The surface that the binder covered was a largely helical, largely hydrophobic face of a bacterial DUF6915 domain-containing protein. Aromatic and aliphatic side chains filled its middle, while polar groups and a proline-containing loop lined its edges. The binder was a three-helix miniprotein of 73 residues. All structures and outcomes described here were predicted by computer, and none was measured in an experiment.

Target sequence: MAKAWVHAESSAKRWGGVPEDYIAIHEKMDQTKSAHAEVTHRCVFHSAFGIFVIEDIFGRTLTNSAGRVVHVRDVAEQHVLEDLGFIPSLSDWLKEMPSQPWMAGVRKVPVRLVD

Starting binder sequence: SNLSEEEKARLINFVQMWVIVFKFIRKQDAGNKKSSAILIRAFRLFIQELARELGPEAGEIAEQYRGEAESDN

Here is the predicted structure of the unmutated complex.
Amino acid sequence: MAKAWVHAESSAKRWGGVPEDYIAIHEKMDQTKSAHAEVTHRCVFHSAFGIFVIEDIFGRTLTNSAGRVVHVRDVAEQHVLEDLGFIPSLSDWLKEMPSQPWMAGVRKVPVRLVD
Amino acid sequence: SNLSEEEKARLINFVQMWVIVFKFIRKQDAGNKKSSAILIRAFRLFIQELARELGPEAGEIAEQYRGEAESDN
């Protein structure tokens, strides 16, 4: 879908420039959907911790095509707020996780997998 | 601070999903060594954040998956 693009349009409306200035951030934040169909895939980038990771990937700021310096954290936070209405912690996400991996379609990984 | 068996099961499921998702993203970014390094560091920080939010047992459980999360396979 164009969900990442919708976020990018919203970013451009709020901070100026064009959606192309922001699309890479939003595509990264929604990339987890391709890895796992469950809504819980959002736990990776749709959390306070996930926003920190996005900042680490893209840097603290970007300069849009109109010359304005924009904080990457603000762009990522708006994305999460648009999707969820609040910014969850990791523990907020964990509360929603099923207790049995098969209930979410996730294969259970044994404790000794790395041996 | 000890996790119940139910809490452990939820935590394991949560960590396993993070491993799957992070490895997928690393494969998508395979031509970008900076992004891969950032994601490996992010998983280590994820372990620390779980320990901070949920106590040291949560961090210890997640630590058991660090090797897999960082592997290229």

The binder's first helix laid Phe14, Met17, Trp18 and Val21 across a patch formed by target Thr40, Cys43, Val44 and their neighbours. Its second helix covered target Phe49, Val53, Ile57 and Leu90, and its third lay away from the interface. Each candidate was made from the working design, meaning the best sequence up to that point, and was compared with it.

When Trp18Met was introduced into the first helix, predicted binding stayed about the same. The tryptophan had touched target Cys43, Val44 and Phe49, whereas methionine reached only Val44. Binder Phe22 came into contact with target Phe49, which may have made up for the missing ring. The working design kept its tryptophan.

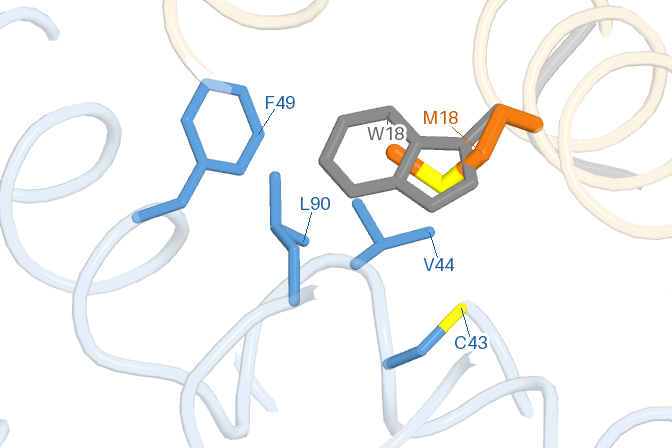
Trp18Met is shown with the old side chain in gray, the new one in orange, and target Cys43, Val44, Phe49 and Leu90 in blue. Here and below, any dashes link polar atoms that lie close in one sampled model; the text follows the consensus of the predictions, so the two can differ.

The next candidate carried Ile25Glu, which tended to worsen modelled binding. Isoleucine, late in the first helix, had rested against target Gln31, Thr32 and Phe45. Glutamate formed a salt bridge with target Lys28 and a hydrogen bond to Gln31, but left Thr32. These polar bonds probably did not repay the cost of stripping water from a charge beside an aromatic ring.

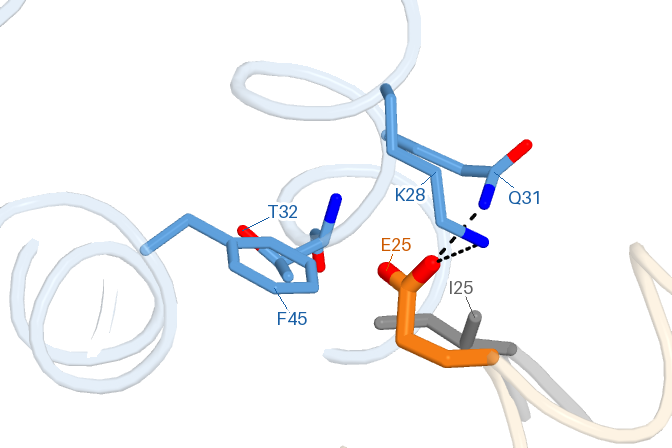
Ile25Glu is shown beside target Lys28, Gln31, Thr32 and Phe45.

With Tyr65Val in the third helix, the target was predicted to be engaged less well than by the working design. Neither residue made a lasting target contact, yet binder Leu50 and Glu53 both lost their hold on target Leu90. The tyrosine may have supported the second helix from behind, so that removing it acted at a distance.

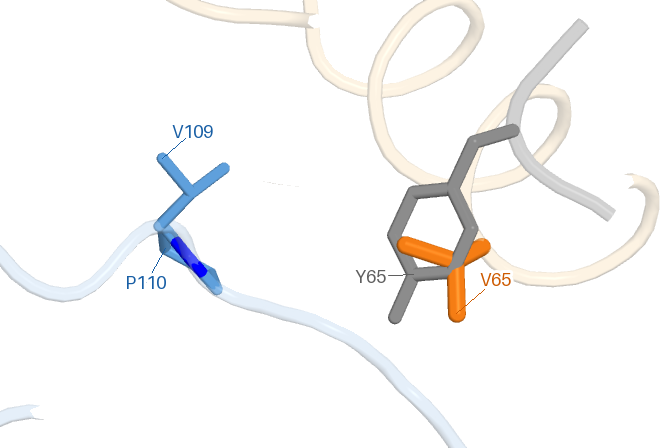
Tyr65Val is shown with target Val109 and Pro110.

The Val21Phe variant, modelled in complex with the target, appeared to be a stronger binder. Valine had touched target Thr32 and Val44. The ring kept Thr32 and extended to target His36, Thr40 and His41, while binder Trp18 gained a hydrogen bond to the backbone of target Cys43. In this setting the larger side chain seemed to fill space that valine could not reach, and Val21Phe entered the working design.

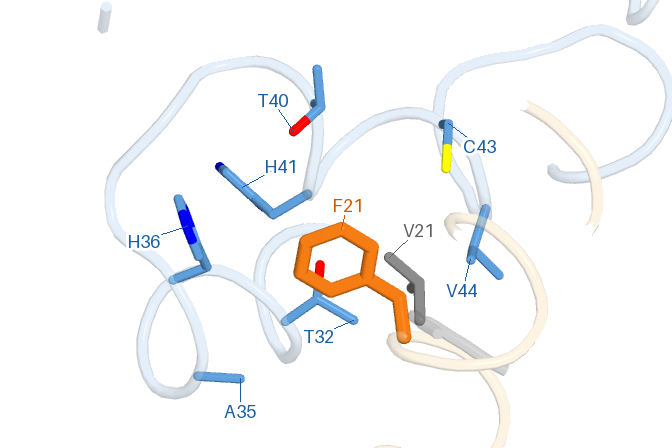
Val21Phe is shown among target Thr32, His36, Thr40, His41 and Val44.

The Asn13Ile mutant was expected to bind less avidly than the new working design. Asparagine, on the first helix, had only grazed target Met97. Isoleucine met target Met103, but farther along the helix binder Phe24 parted from target Thr32, and binder Ile25 from target Val44. The local gain may have come at the expense of how the whole helix sat.

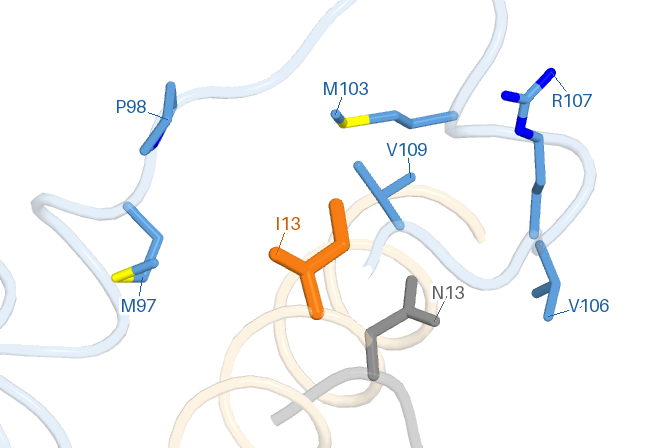
Asn13Ile is shown near target Met97, Pro98, Met103 and Val106.

When Ala51Glu was introduced into the second helix, computed binding weakened. Neither side chain had a steady partner on the target and no other contact changed, so the interface offered no explanation. An effect on the binder's own fold was one possibility.

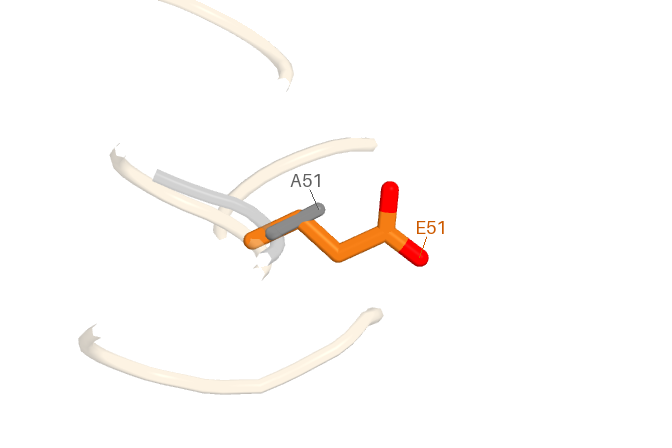
Ala51Glu is shown with no target residue near enough to be drawn.

Another candidate paired Phe14Leu with Met17Ile, which together tended to worsen predicted binding. Leu14 kept target Leu94 and Met97 but lost Trp93, while Ile17 kept target Thr40 but lost Met97 and Trp102. Both picked up target Cys43, whose backbone no longer bonded to binder Trp18. The more compact side chains perhaps fitted poorly with the helix seated as it was, although neither could be blamed alone.

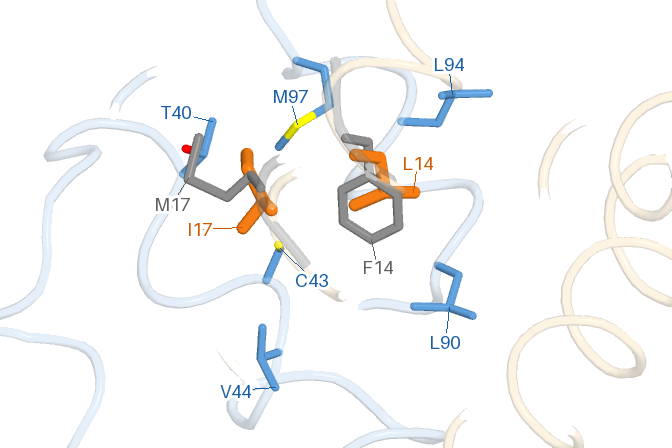
Phe14Leu and Met17Ile are shown near target Thr40, Cys43, Leu94 and Met97, with the old binder overlaid on the new pose.

With Asn13Trp and Phe21His in place, modelled engagement of the target was far worse. Trp13 spread over target Met97, Trp102, Met103 and Val106. His21 touched target Thr32, Ala35 and Val44, giving up His36, Thr40 and His41. Between the two sites, binder Met17 lost target Met97 and binder Trp18 lost target Cys43. Added bulk at one position and a more polar ring at the other may have unsettled the middle of the helix, but their shares could not be separated.

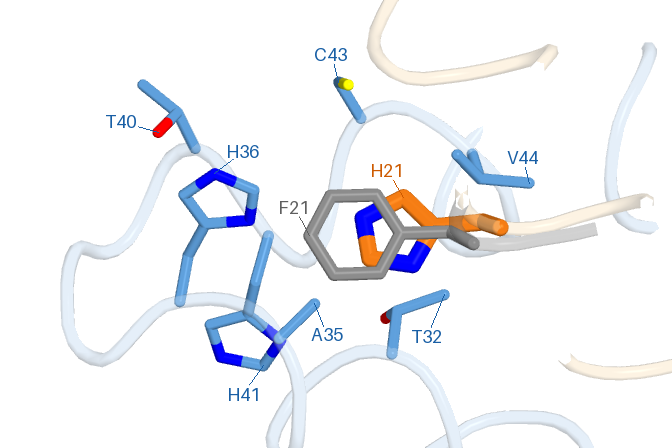
Phe21His is shown among target Thr32, Ala35, His36, Thr40, His41 and Val44.

The Leu45Glu mutant was predicted to bind less avidly than the working design. Glutamate still lay against target Phe49, as this second-helix leucine had, but it brought a negative charge close to target Asp56. Repulsion between the carboxylates, along with a poorer match to the aromatic ring, was the likely cause.

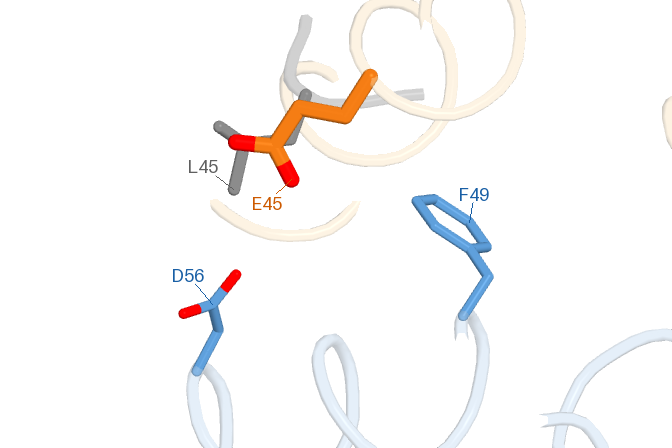
Leu45Glu is shown beside target Phe49 and Asp56.

When Phe21Val and Glu49Arg were introduced together, predicted binding weakened. On the second helix, arginine touched target Phe49 and Leu90 just as glutamate had. Valine drew back from target His36, Thr40 and His41 to its former contacts with Thr32 and Val44. Undoing the earlier gain could have accounted for the decline, leaving the effect of arginine uncertain.

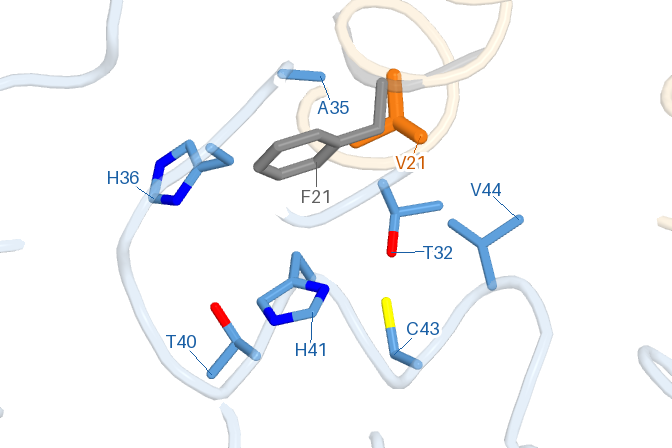
Phe21Val is shown among target Thr32, His36, Thr40, His41 and Val44.

Next came Ser35Leu, which tended to improve computed binding. Serine, near the start of the second helix, had merely brushed target Lys28 and Ile57. Leucine settled against Ile57, plausibly giving that hydrophobic side chain a better partner than a small hydroxyl group. Binder Phe14 and Trp18 also gained contact with target Leu90, although the hydrogen bond from Trp18 to target Cys43 was lost. Ser35Leu joined Val21Phe in the working design.

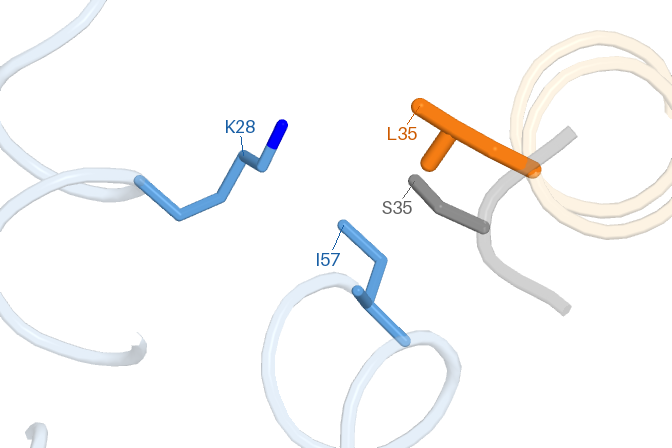
Ser35Leu is shown beside target Lys28 and Ile57.

The Phe22Ser variant, modelled on the target, seemed no different as a binder. The first-helix ring had leaned on target Val44, whereas serine made no lasting contact. Small rearrangements, including a new contact between binder Ile25 and target Thr32, may have offset the loss. The ring appeared dispensable, but the working design stayed as it was.

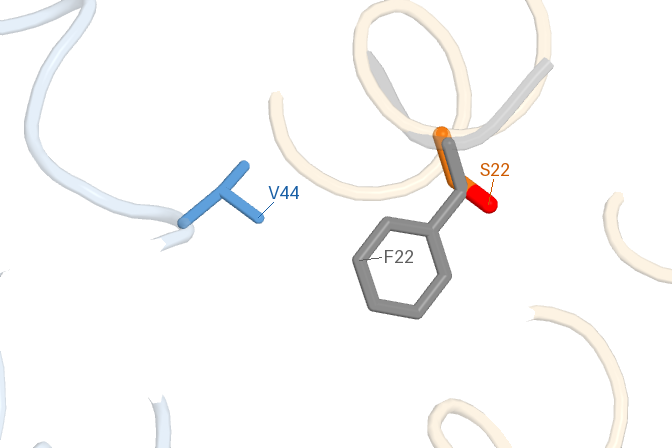
Phe22Ser is shown beside target Val44.

The double mutant Met17Ile and Phe21Ser was expected to bind more avidly than the working design. Methionine had by now touched only target Thr40, whereas isoleucine reached target His36, Cys43, Met97 and Val106. Serine kept only target Thr32 from the ring's broad footprint. The binder shifted on the surface, bringing its Asn13 to target Ala104 and its Gln16 and Ile20 to target Val109.

Phenylalanine had outperformed valine while Met17 was present, so smaller was not simply better at binder position 21. More likely the two positions, one helical turn apart, shared space near target His36, and removing the ring let isoleucine occupy it. Both mutations were carried forward, and the credit belonged to the pair.

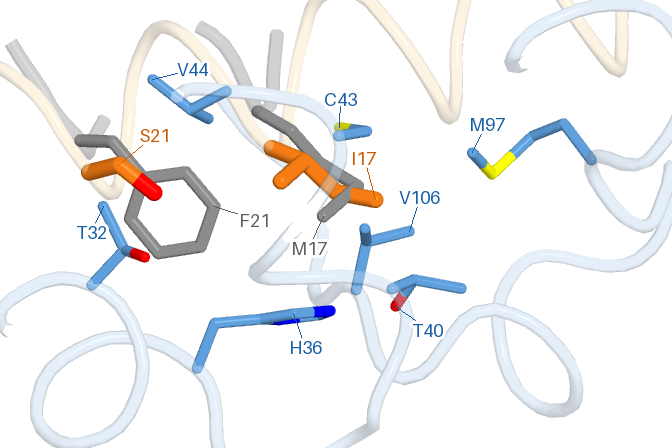
Met17Ile and Phe21Ser are shown with target Thr32, His36, Thr40, Cys43, Met97 and Val106.

When Phe14Leu was introduced into this background, predicted binding improved. Leucine retained target Cys43, Trp93 and Met97 while releasing Leu90 and Leu94. Binder Ile17 exchanged target Val106 for Thr40, binder Arg10 picked up target Leu94, and binder Trp18 recovered its hydrogen bond to the backbone of target Cys43. The smaller side chain may have let the helix settle more snugly, and it was kept. Leu14 and Ile17 had earlier fared worse alongside Phe21 and Ser35, which suggested that their value depended on the rest of the binder.

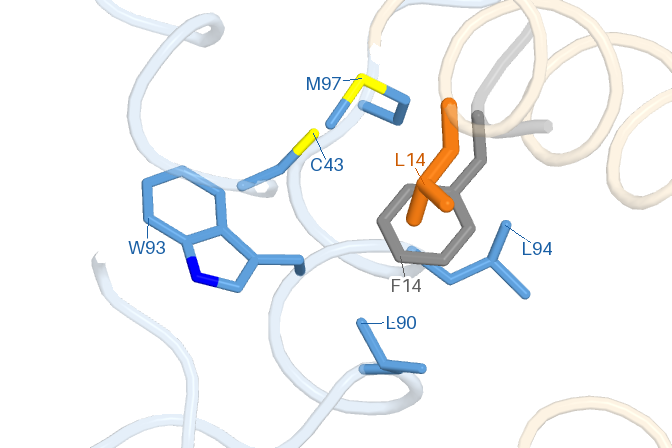
Phe14Leu is shown among target Cys43, Leu90, Trp93, Leu94 and Met97.

The following candidate carried Glu68Tyr, which tended to leave modelled binding alone. Glutamate on the third helix had made no steady target contact, while tyrosine reached target Val109 and Pro110. Contact so near the end of the target chain, outside the main patch, apparently added little, and the mutation was not adopted.

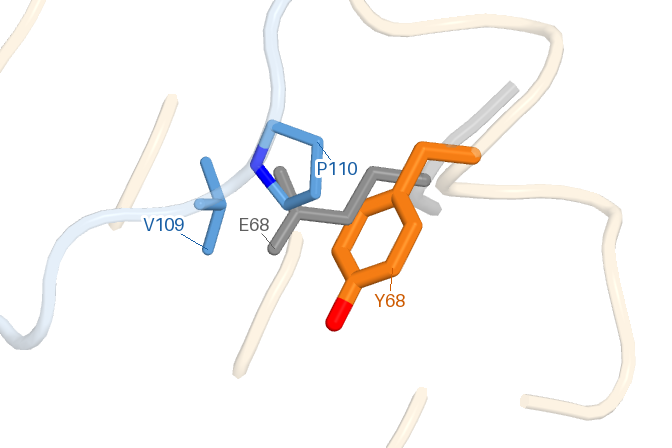
Glu68Tyr is shown beside target Val109 and Pro110.

With Ala9Tyr and Ile25Tyr at opposite ends of the first helix, the target was predicted to be engaged about as well as before. Alanine had touched target Ser99 and Ala104, and Tyr9 lay along the target loop from Pro98 to Pro101. Tyr25 kept the isoleucine's contacts with target Gln31 and Phe45 and added hydrogen bonds to the backbone of Lys28 and Thr32. Binder Phe22, however, lost target Val44 and Phe45. Gains at the edges may have been cancelled nearer the middle, and neither tyrosine was retained.

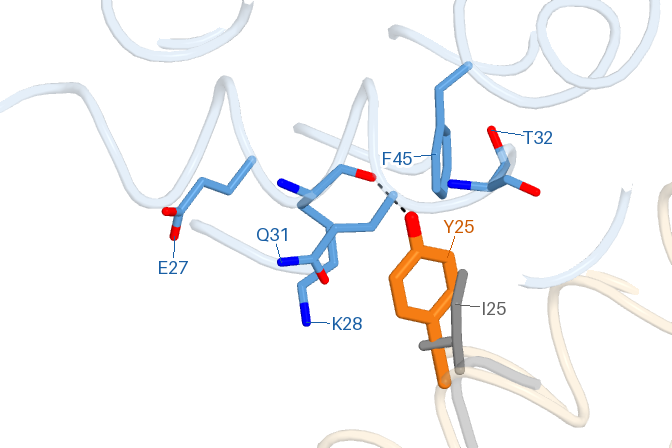
Ile25Tyr is shown with target Glu27, Lys28, Gln31, Thr32 and Phe45.

The variant with Asn13Leu and Trp18His, modelled in the complex, seemed neither stronger nor weaker. Leucine replaced a hydrogen bond to the backbone of target Pro98 with nonpolar contact to Met97 and Pro98. Histidine stayed against target Cys43 and Val44, but lacked the tryptophan's hydrogen bond and its reach to target Phe49 and Leu90. The pair was not carried forward.

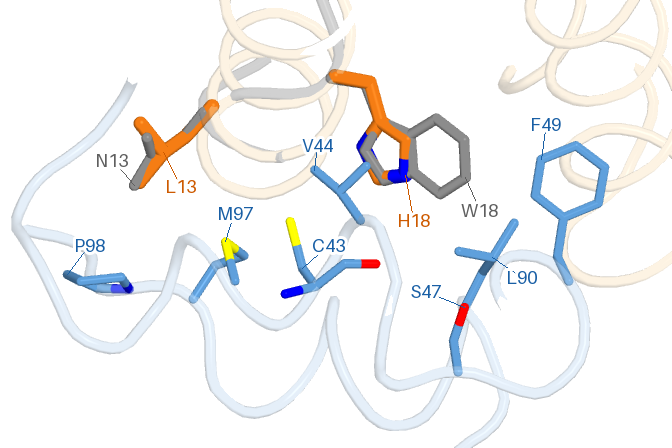
Asn13Leu and Trp18His are shown with target Cys43, Val44, Phe49, Leu90, Met97 and Pro98.

The single Trp18His mutant was expected to bind much as the working design did. Histidine again held only target Cys43 and Val44, and binder Ser21 again gained contact with that valine. Leu13 had therefore probably not been hiding a penalty in the previous candidate, and a smaller ring appeared sufficient here. Tryptophan remained in the working design.

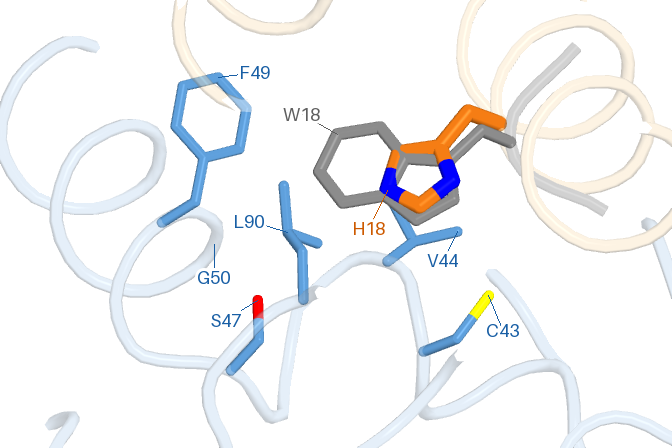
Trp18His is shown among target Cys43, Val44, Ser47, Phe49 and Leu90.

When Phe24Val was introduced into the first helix, computed binding stayed about the same. The ring had covered target Gln31, Ser34 and Ala35, of which valine kept only Ala35. Binder Gln28 formed hydrogen bonds to target Gln31 and Ser34, so this polar edge may have been served equally well by a polar partner. The mutation was not adopted.

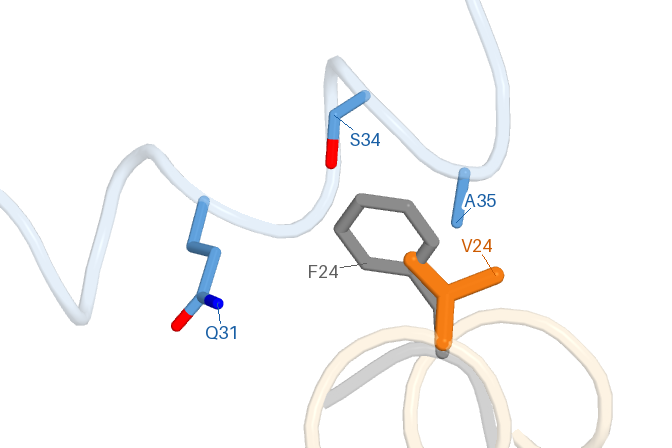
Phe24Val is shown beside target Gln31, Ser34 and Ala35.

The best design overall differed from the start by Phe14Leu, Met17Ile, Val21Ser and Ser35Leu. It ranked far above the starting binder in the predictions, and its interface was modelled with confidence.

Final binder sequence: SNLSEEEKARLINLVQIWVISFKFIRKQDAGNKKLSAILIRAFRLFIQELARELGPEAGEIAEQYRGEAESDN

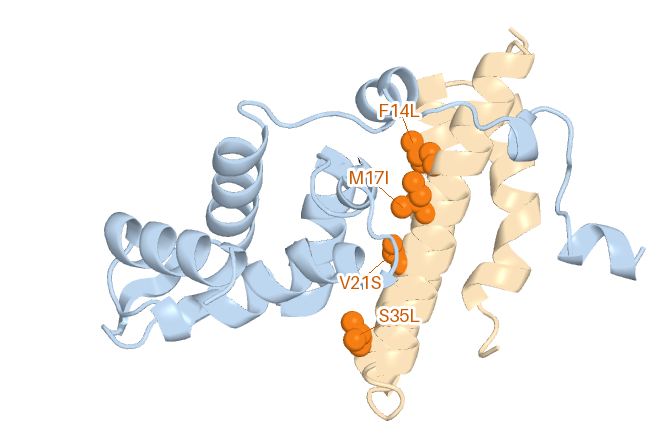
The final complex is shown with the target in pale blue, the binder in pale orange, and the side chains that differ from the start as orange spheres.

Against this target, the predictions favored a first helix whose side chains fitted as a group. Binder Leu14 and Ile17 supplied medium-sized aliphatic groups for target His36, Thr40, Cys43, Trp93 and Met97, accompanied by a small serine at binder position 21. Phenylalanine at that position had helped alongside Met17, so the three were best chosen together. Binder position 18 accepted tryptophan, methionine or histidine, all of which covered target Val44. Binder position 25 suited isoleucine and tolerated tyrosine in a paired change, while the rings at positions 22 and 24 could each be spared.

On the second helix, the favored design placed leucine at position 35 against target Ile57 and kept nonpolar residues at positions 38, 42, 45, 46, 50 and 54 along the surface running from there past target Phe49 to Leu90 and Leu94. Polar contacts flanked this strip, with binder Arg41 pairing with target Asp56 and binder Glu53 bonding to target Leu90 and Ser91, although neither was tested by mutation.

The predictions disfavored glutamate at binder positions 25, 45 and 51, isoleucine at 13, tryptophan at 13 combined with histidine at 21, and valine in place of binder Tyr65, even though positions 51 and 65 lay off the interface. Extra aromatic contacts at the margins brought no predicted gain, and the designs that ranked higher were those that refitted the hydrophobic contacts of the first two helices.